# Minibinder changes against Oceanospirillaceae NlpC

The target is the probable lipoprotein NlpC from Oceanospirillaceae.

Target sequence: MKIQNICENANLFFYRSLSIVIVSGLLSGCVSNQPYHNPLVDRAYVPVKNQLQAHYSKWNGTPYKFGGASRQGVDCSAFVLMTYRDLFNVNLPRTTKAQARSGPEIPRQSVRPGDLVLFKTSMFNRHVGIYVGSEQFIHVSSSKGVTQSRLDNSYWSAKYWKAVRPSNLLLQ

Starting binder: MFEKLQWAFEELPHLRPQHRREVIRKVTRIIRRYRELMARGITPEEQDALEDMMDEVKLLTLRALRQ

Structure prediction before any mutation:
């Protein structure tokens, strides 16, 4: 066998090895970090999304008030608590830190309408909102009051901490 | 800097004297603990405990405002 044929076979082996690694990486990627976009599950969440959108329409523009729990002024964790109580008959804890432990952690790419999205806005300040689909969440901004924002916005992306699912909203 | 502590201080005039003293005592303890920990480098576990103390102040102040 000539040296030329050995070099060509070596290149073919490298190509096969690279292909095997790519395929193996794809299979490993499907295990836990892949988005779970089951169309039947997406359709099942449409009522939850619609309830959250209607709720947001009633609350939009409610001013921020730290410690507040009313339509005259509300903070982020109170808005989440009241939304879950009023829409889903689920009692969540009063503070953001306690809400961050109110259910299993959900991978960012697998969030569904109703999931809590949590942020570290400073060393000791935490923030919470409710995911409503399409990379959007509703929350209480200190400057805007109750508002809708995007997870892929640079500010919120940089502050993102985790998501949690407090309840199986498909069983309501 | 500490939104929960600043808020609790702003609410002091609305609390009964007994509750006011308790909130002041707890906020002072948190500030002292923070200074101690930051002087030597705070661990994640110590930060978590300090955040629990701040949550306790928020909940205490909310409850006291209802009385």
């Amino acid at each position: 066998m000539k040296i030329q044929n050995i070099c060509e076979n070596a290149n073919l082996f490298f190509y096969r090895s690279l292909s095997i690694v790519i395929v193996s990486g794809l299979l490993s990627g499907c295990v836990s970090n892949q988005p779970y976009h089951n169309p039947l599950v997406d359709r099942a969440y449409v009522p939850v999304k619609n309830q959250l959108q209607a709720h947001y329409s009633k609350w939009n523009g409610t001013p921020y008030k730290f410690g507040g729990a009313s339509r005259q002024g509300v903070d982020c964790s109170a808005f989440v608590l009241m939304t879950y109580r009023d829409l889903f008959n689920v009692n969540l804890p009063r503070t953001t830190k306690a809400q961050a432990r109110s259910g299993p952690e959900i991978p960012r790419q697998s969030v569904r309408p109703g999931d809590l999205v949590l942020f570290k806005t400073s060393m000791f300040n935490r923030h919470v909102g409710i995911y409503v689909g399409s990379e959007q969440f509703i929350h209480v901004s200190s400057s805007k009051g109750v508002t809708q924002s995007r997870l892929d916005n640079s500010y919120w992306s940089a502050k993102y901490w985790k998501a949690v699912r407090p309840s199986n909203l498909l069983l309501q | 800097m500490f939104e929960k502590l600043q808020w609790a201080f702003e609410e002091l005039p609305h609390l009964r004297p007994q509750h006011r003293r308790e909130v002041i005592r707890k906020v002072t303890r948190i500030i002292r603990r923070y200074r101690e920990l930051m002087a030597r480098g705070i661990t994640p576990e110590e930060q978590d405990a300090l955040e629990d103390m701040m949550d306790e102040v928020k909940l205490l102040t909310l409850r006291a405002l209802r009385q």

Every structure and binding outcome here is a prediction from a modeled interface, not a measurement.

## Round 1: D48E, L62I

In binder helix 3, D48 forms a salt bridge with target K97, and L62 rests against target G67 and R94. The D48E/L62I variant looks like a worse predicted binder than the starting design, which remains the baseline. E48 keeps the salt bridge, while I62 reaches only target R94. Isoleucine's earlier branching may cost the G67 contact, though neither change is tested alone.

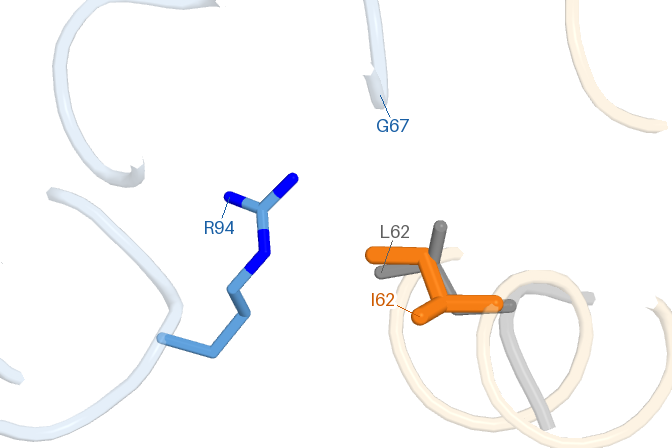
L62I beside target G67 and R94, with the old side chain gray, the new one orange and target residues blue. In every panel, a dashed line is a polar contact in that particular model; some don't hold up in repeat predictions, and the text doesn't count them.

## Round 2: Q47R, L50Y, E51R

Binder Q47, L50 and E51 all touch target F124. Q47 also hydrogen-bonds to the backbone of target M123, and E51 pairs with target R126. These changes yield a binder predicted to grip far less firmly than the baseline. No reliable pose emerges. Arginines facing the positive target K97 and R126 may be repelled, and tyrosine may crowd F124.

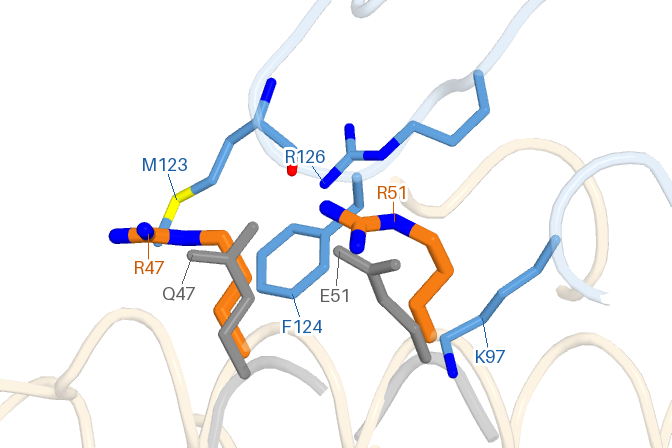
E51R and Q47R, laid onto the baseline pose, with target K97, M123, F124 and R126.

## Round 3: E3Q, L50Y

E3, in binder helix 1, hydrogen-bonds to target Y64 and touches target F66, while L50 meets target F124. This pair is worth a look, because it sharply impairs predicted binding relative to the baseline. The binder's placement is uncertain. L50Y recurs from round 2, which casts suspicion on the bulky tyrosine without isolating it.

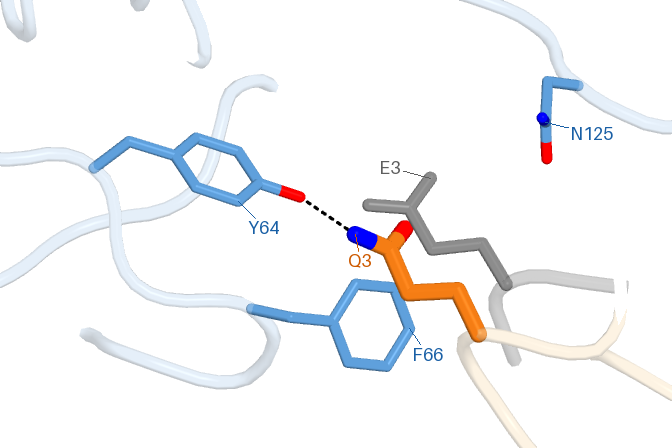
E3Q near target Y64, F66 and N125.

## Round 4: W7Y, K58S

Binder W7 covers target F66 and G67 and hydrogen-bonds to the F66 backbone. Binder K58 touches F66 and pairs with target D75, close to the like charge of target R94. Against the baseline, the computed outcome is strongly negative for binding. Both new residues contact only F66. Binder D55 loses its hydrogen bond to target T95, and L62 leaves R94. The smaller side chains probably underfill this patch, despite contacts gained elsewhere.

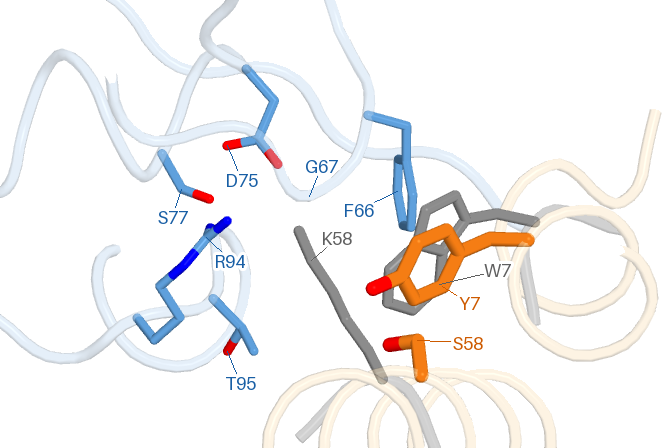
K58S and W7Y among target F66, G67, D75 and R94.

## Round 5: E3Q, K4R

Binder E3 bonds to target Y64, and both E3 and K4 lie against target F66. The E3Q/K4R variant looks like a better predicted binder than the baseline, and replaces it. Q3 preserves both contacts, while R4 keeps F66 and adds a hydrogen bond to the backbone of target F124. Arginine's longer reach plausibly helps, but the two changes cannot be credited separately.

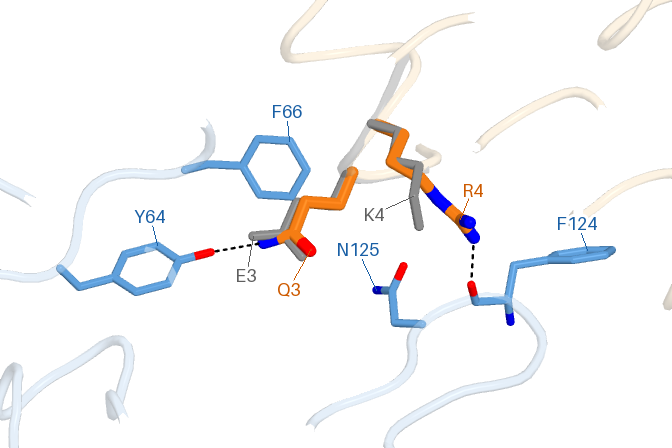
E3Q and K4R with target Y64, F66 and F124.

## Round 6: W7S, E51W, L62E

Binder W7 sits on target F66 and G67, E51 pairs with target R126, and L62 touches target G67 and R94. The changes yield a binder expected to hold far more weakly than the baseline. Without a dependable pose the cause is unclear, but shrinking an aromatic contact and replacing a salt-bridging acid with a bulky ring are both plausible costs.

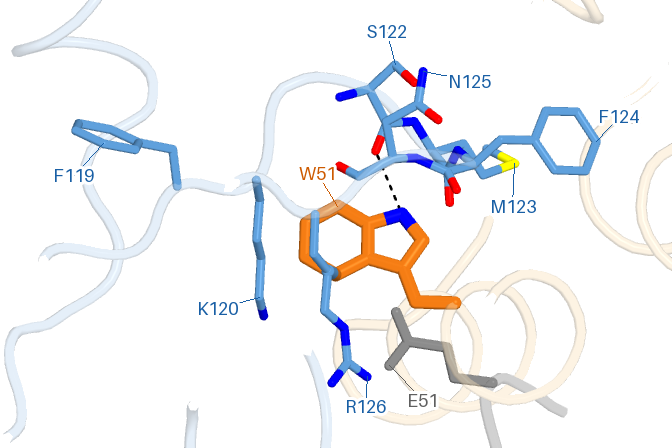
E51W near target F119, M123, F124 and R126.

## Round 7: R4G, K58E, L59I

Binder R4 links target F66 and F124, K58 pairs with target D75, and L59 lies against target R94 and T95. The combination is of interest because it weakens predicted binding relative to the baseline. G4 only grazes F66 and loses the hydrogen bond, E58 touches just F66, and I59 keeps both partners. Removing the arginine side chain, or placing an acid near D75, may be responsible.

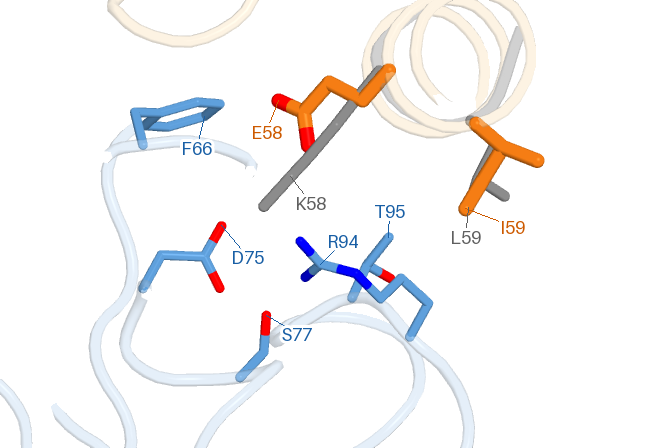
K58E and L59I with target F66, D75, R94 and T95.

## Round 8: Q3E, Q47E, K58L

Binder Q3 hydrogen-bonds to target Y64 and Q47 to the target M123 backbone, while K58 pairs with target D75. The computed outcome is about flat for binding, so the baseline stays. All three polar links disappear: E3 and E47 retain their packing, and L58 merely brushes target F66 and T95. Those links seem dispensable, though new contacts from binder D48 and E51 may compensate.

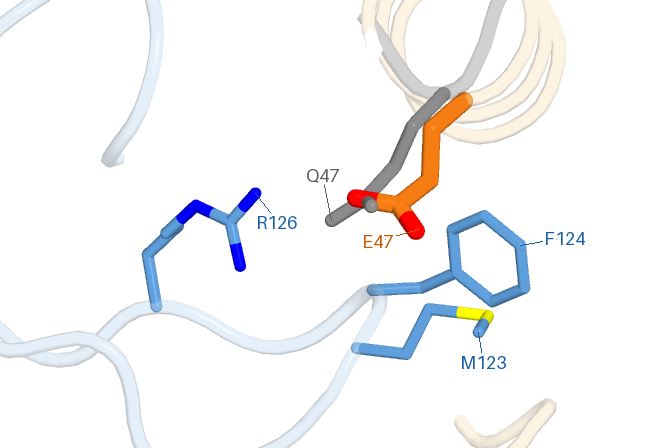
Q47E beside target M123, F124 and R126.

## Round 9: Y34M, L50F

Y34 in binder helix 2 and L50 in helix 3 both press against target F124. In the prediction, Y34M/L50F looks like a far worse binder than the baseline. No trustworthy pose results. Three variants with an aromatic at position 50 now fare badly, suggesting limited room beside F124, although each carries other changes.

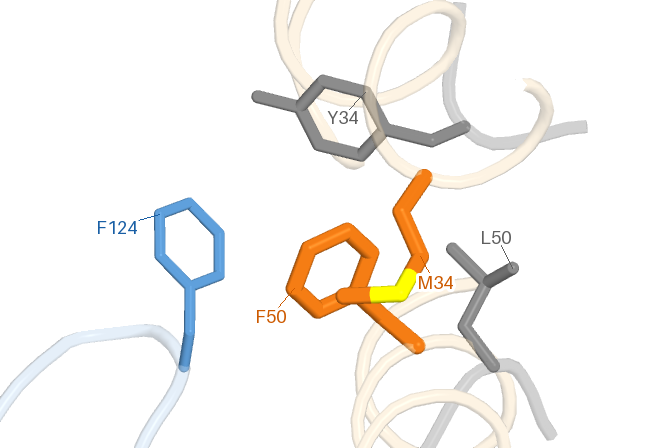
L50F and Y34M around target F124.

## Round 10: Q3L, M54W

Binder Q3 bonds to target Y64, and M54 rests on target F124. The pair yields a binder with a much weaker modeled grip than the baseline. L3 touches Y64 without a hydrogen bond, and W54 meets target F66 instead. Binder F2 and Q47 leave F124, and new salt bridges appear elsewhere. The binder seems to shift, perhaps because tryptophan cannot fit methionine's space.

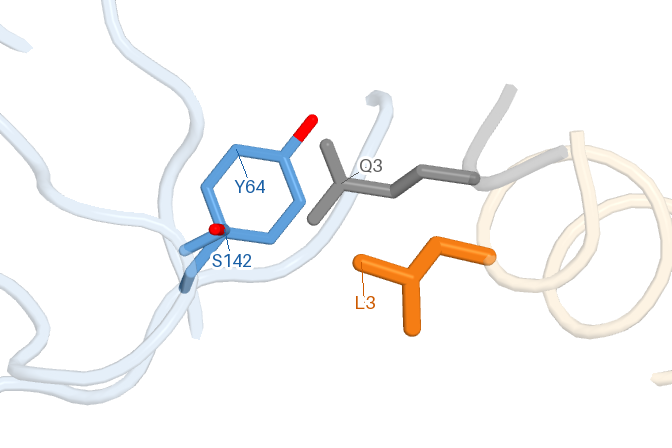
Q3L near target Y64 and S142, with the old binder laid onto the new pose.

## Round 11: F2I, D48A, D55E

Binder F2, in the opening loop, touches target F124, D48 pairs with target K97, and D55 hydrogen-bonds to target T95. This set merits attention because predicted binding falls far below the baseline. The new contacts cannot be read reliably. Alanine cannot form a salt bridge, and the longer glutamate may overshoot T95.

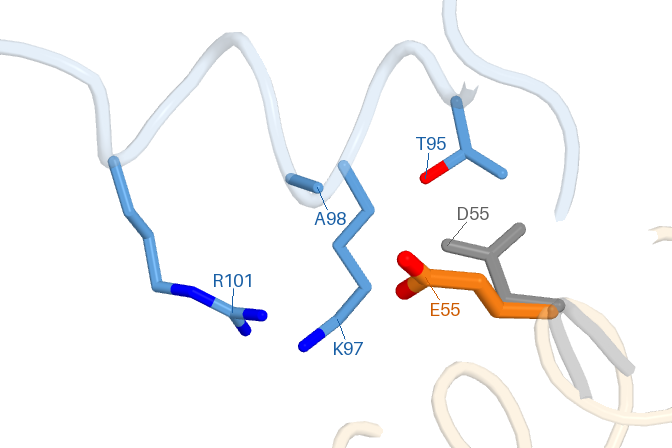
D55E, laid onto the baseline pose, with target T95, K97, A98 and R101.

## Round 12: Q3S, D48Q

Binder Q3 contacts target Y64 and F66, and D48 pairs with target K97. Computed against the baseline, Q3S/D48Q is heavily negative for binding. No convincing pose is found. As in round 11, position 48 loses its charge, which may matter beside K97. Serine may also be too short to reach Y64.

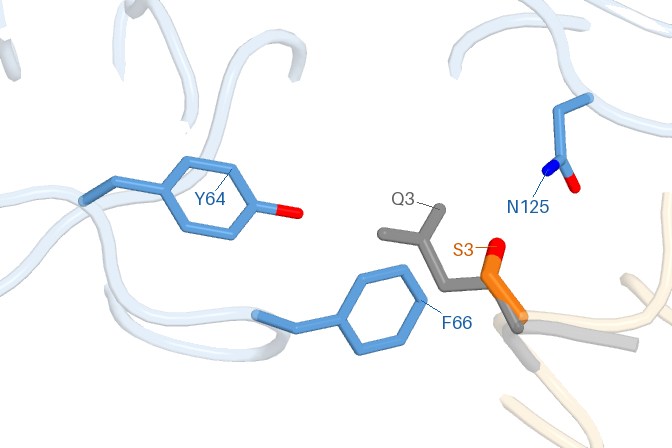
Q3S, laid onto the baseline pose, near target Y64 and F66.

## Round 13: F2V, E51K, L59I

Binder F2 touches target F124, E51 lies against target K97 and pairs with target R126, and L59 meets target R94 and T95. This variant looks like a far poorer predicted binder than the baseline. Its placement is unresolved. As in round 2, a positive residue at position 51 would face two positive target residues, so repulsion is a likely contributor.

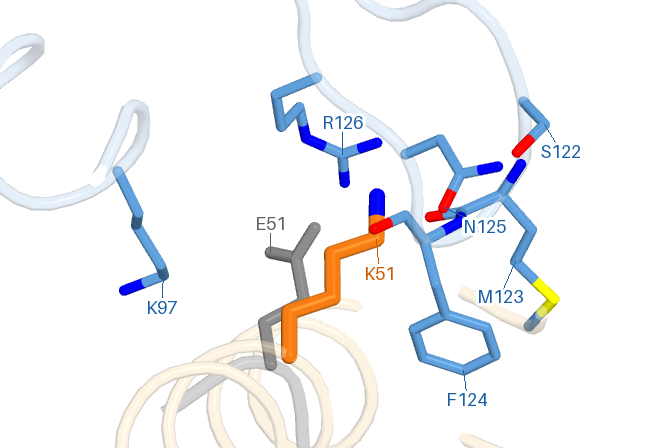
E51K, laid onto the baseline pose, among target K97, F124 and R126.

## Round 14: E51A, D55A

Binder E51 forms a salt bridge with target R126, and D55 bonds to target T95. The double change yields a binder predicted to hold much less firmly than the baseline. No reliable pose remains. Alanine adds neither bulk nor positive charge, so at least one of these acids probably makes an important contact.

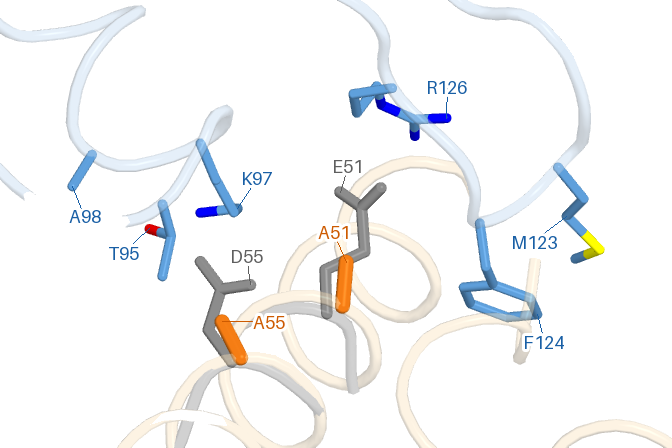
E51A and D55A, laid onto the baseline pose, with target T95, K97 and R126.

## Round 15: F9R, L12A

F9 and L12, in binder helix 1, make no consistent contact with the target. F9R/L12A is worth a look, because it improves predicted binding, and it becomes the baseline. R9 and A12 also lack steady target contacts, while binder E51 trades packing against target F124 for packing against target R126. The contacts do not explain the gain.

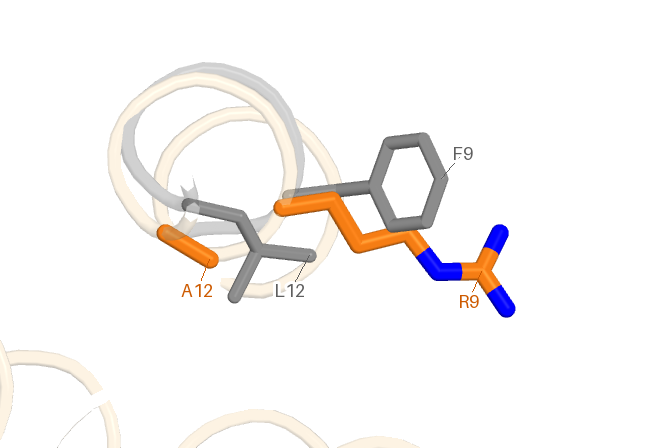
F9R and L12A, with no target residue close enough to draw.

## Round 16: Q3E, Q47E

Binder Q3 bonds to target Y64, and Q47 to the target M123 backbone. Computed binding comes out roughly level with the baseline, which is kept. E3 retains its contacts and adds a backbone hydrogen bond with target N125, while E47 keeps its packing but loses its bond. The effects may cancel. As in round 8, glutamate seems tolerated at both positions.

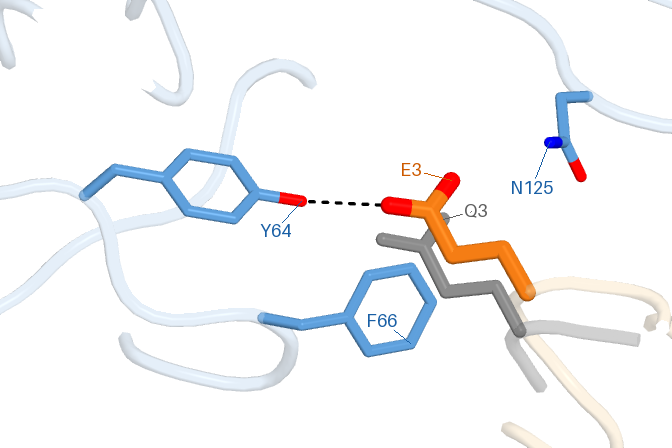
Q3E beside target Y64, F66 and N125.

## Round 17: F2D, W7F, K58F

Binder F2 touches target F124, W7 covers target F66 and G67, and K58 pairs with target D75 near the positive target R94. The variant looks like a better predicted binder than the baseline, and all three changes carry forward. D2 only skims the target, and F7 keeps both packing partners without tryptophan's hydrogen bond. F58 gives up the salt bridge but spreads across target F66, G67, R94 and T95. Broader packing and relief of repulsion may explain the gain, though no change is isolated.

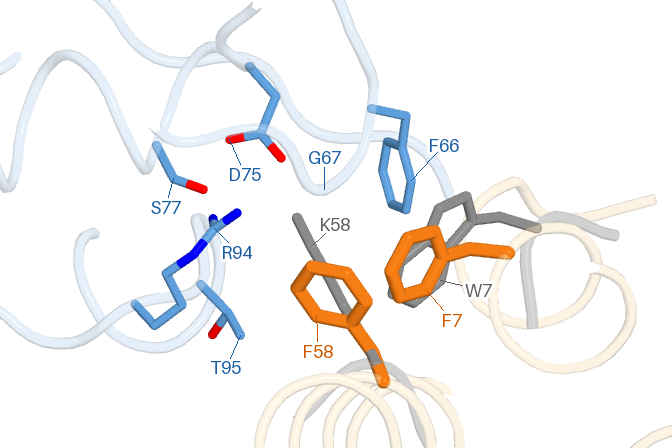
K58F and W7F among target F66, G67, D75, R94 and T95.

## Round 18: Q47V, L59P, L62Y

Binder Q47 bonds to the target M123 backbone, L59 touches target R94 and T95, and L62 also meets R94. These changes yield a binder expected to grip far less firmly than the baseline. Its pose is uncertain. Proline probably disrupts helix 3, though the other changes may contribute.

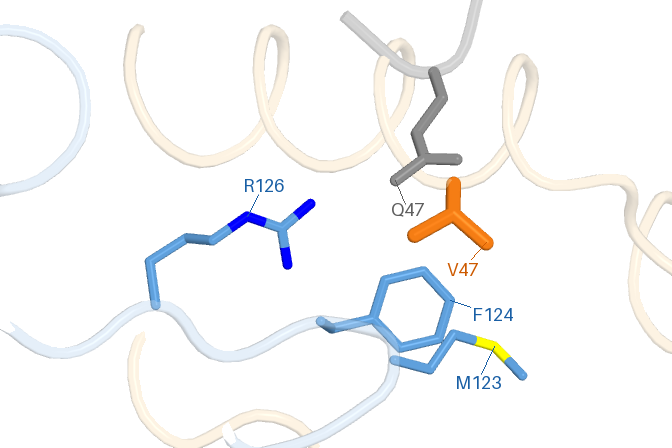
Q47V near target M123, F124 and R126.

## The final design and what the target wants

The best design comes from round 17 and carries F2D, E3Q, K4R, W7F, F9R, L12A and K58F. It is predicted to bind far better than the start, with a confidently modeled interface.

Final binder: MDQRLQFAREEAPHLRPQHRREVIRKVTRIIRRYRELMARGITPEEQDALEDMMDEVFLLTLRALRQ

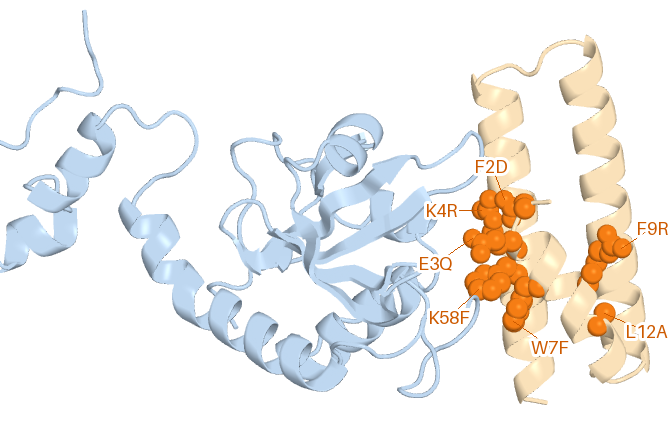
The final complex, with the target pale blue, the binder pale orange and side chains that differ from the start as orange spheres.

The predictions favor close packing around two target phenylalanines. Target F124 takes binder Y34 and the aliphatic L50 and M54, with M38 and Q47 against neighboring target M123. Target F66 takes phenylalanines at binder positions 7 and 58, glutamine or glutamate at 3, and an arginine at 4 that also reaches the F124 backbone.

Along binder helix 3, they favor acids at 48, 51 and 52 facing target K97 and R126, aspartate at 55 for target T95, and leucines at 59 and 62 against target R94. A salt bridge to target D75 appears optional.

Because every round combines changes, preferences at single positions remain inferences. With that limit, the predictions argue against aromatics at 50 or 54, removing the acids at 48, 51 or 55, very small residues at 4, 7 or 58, and proline within helix 3.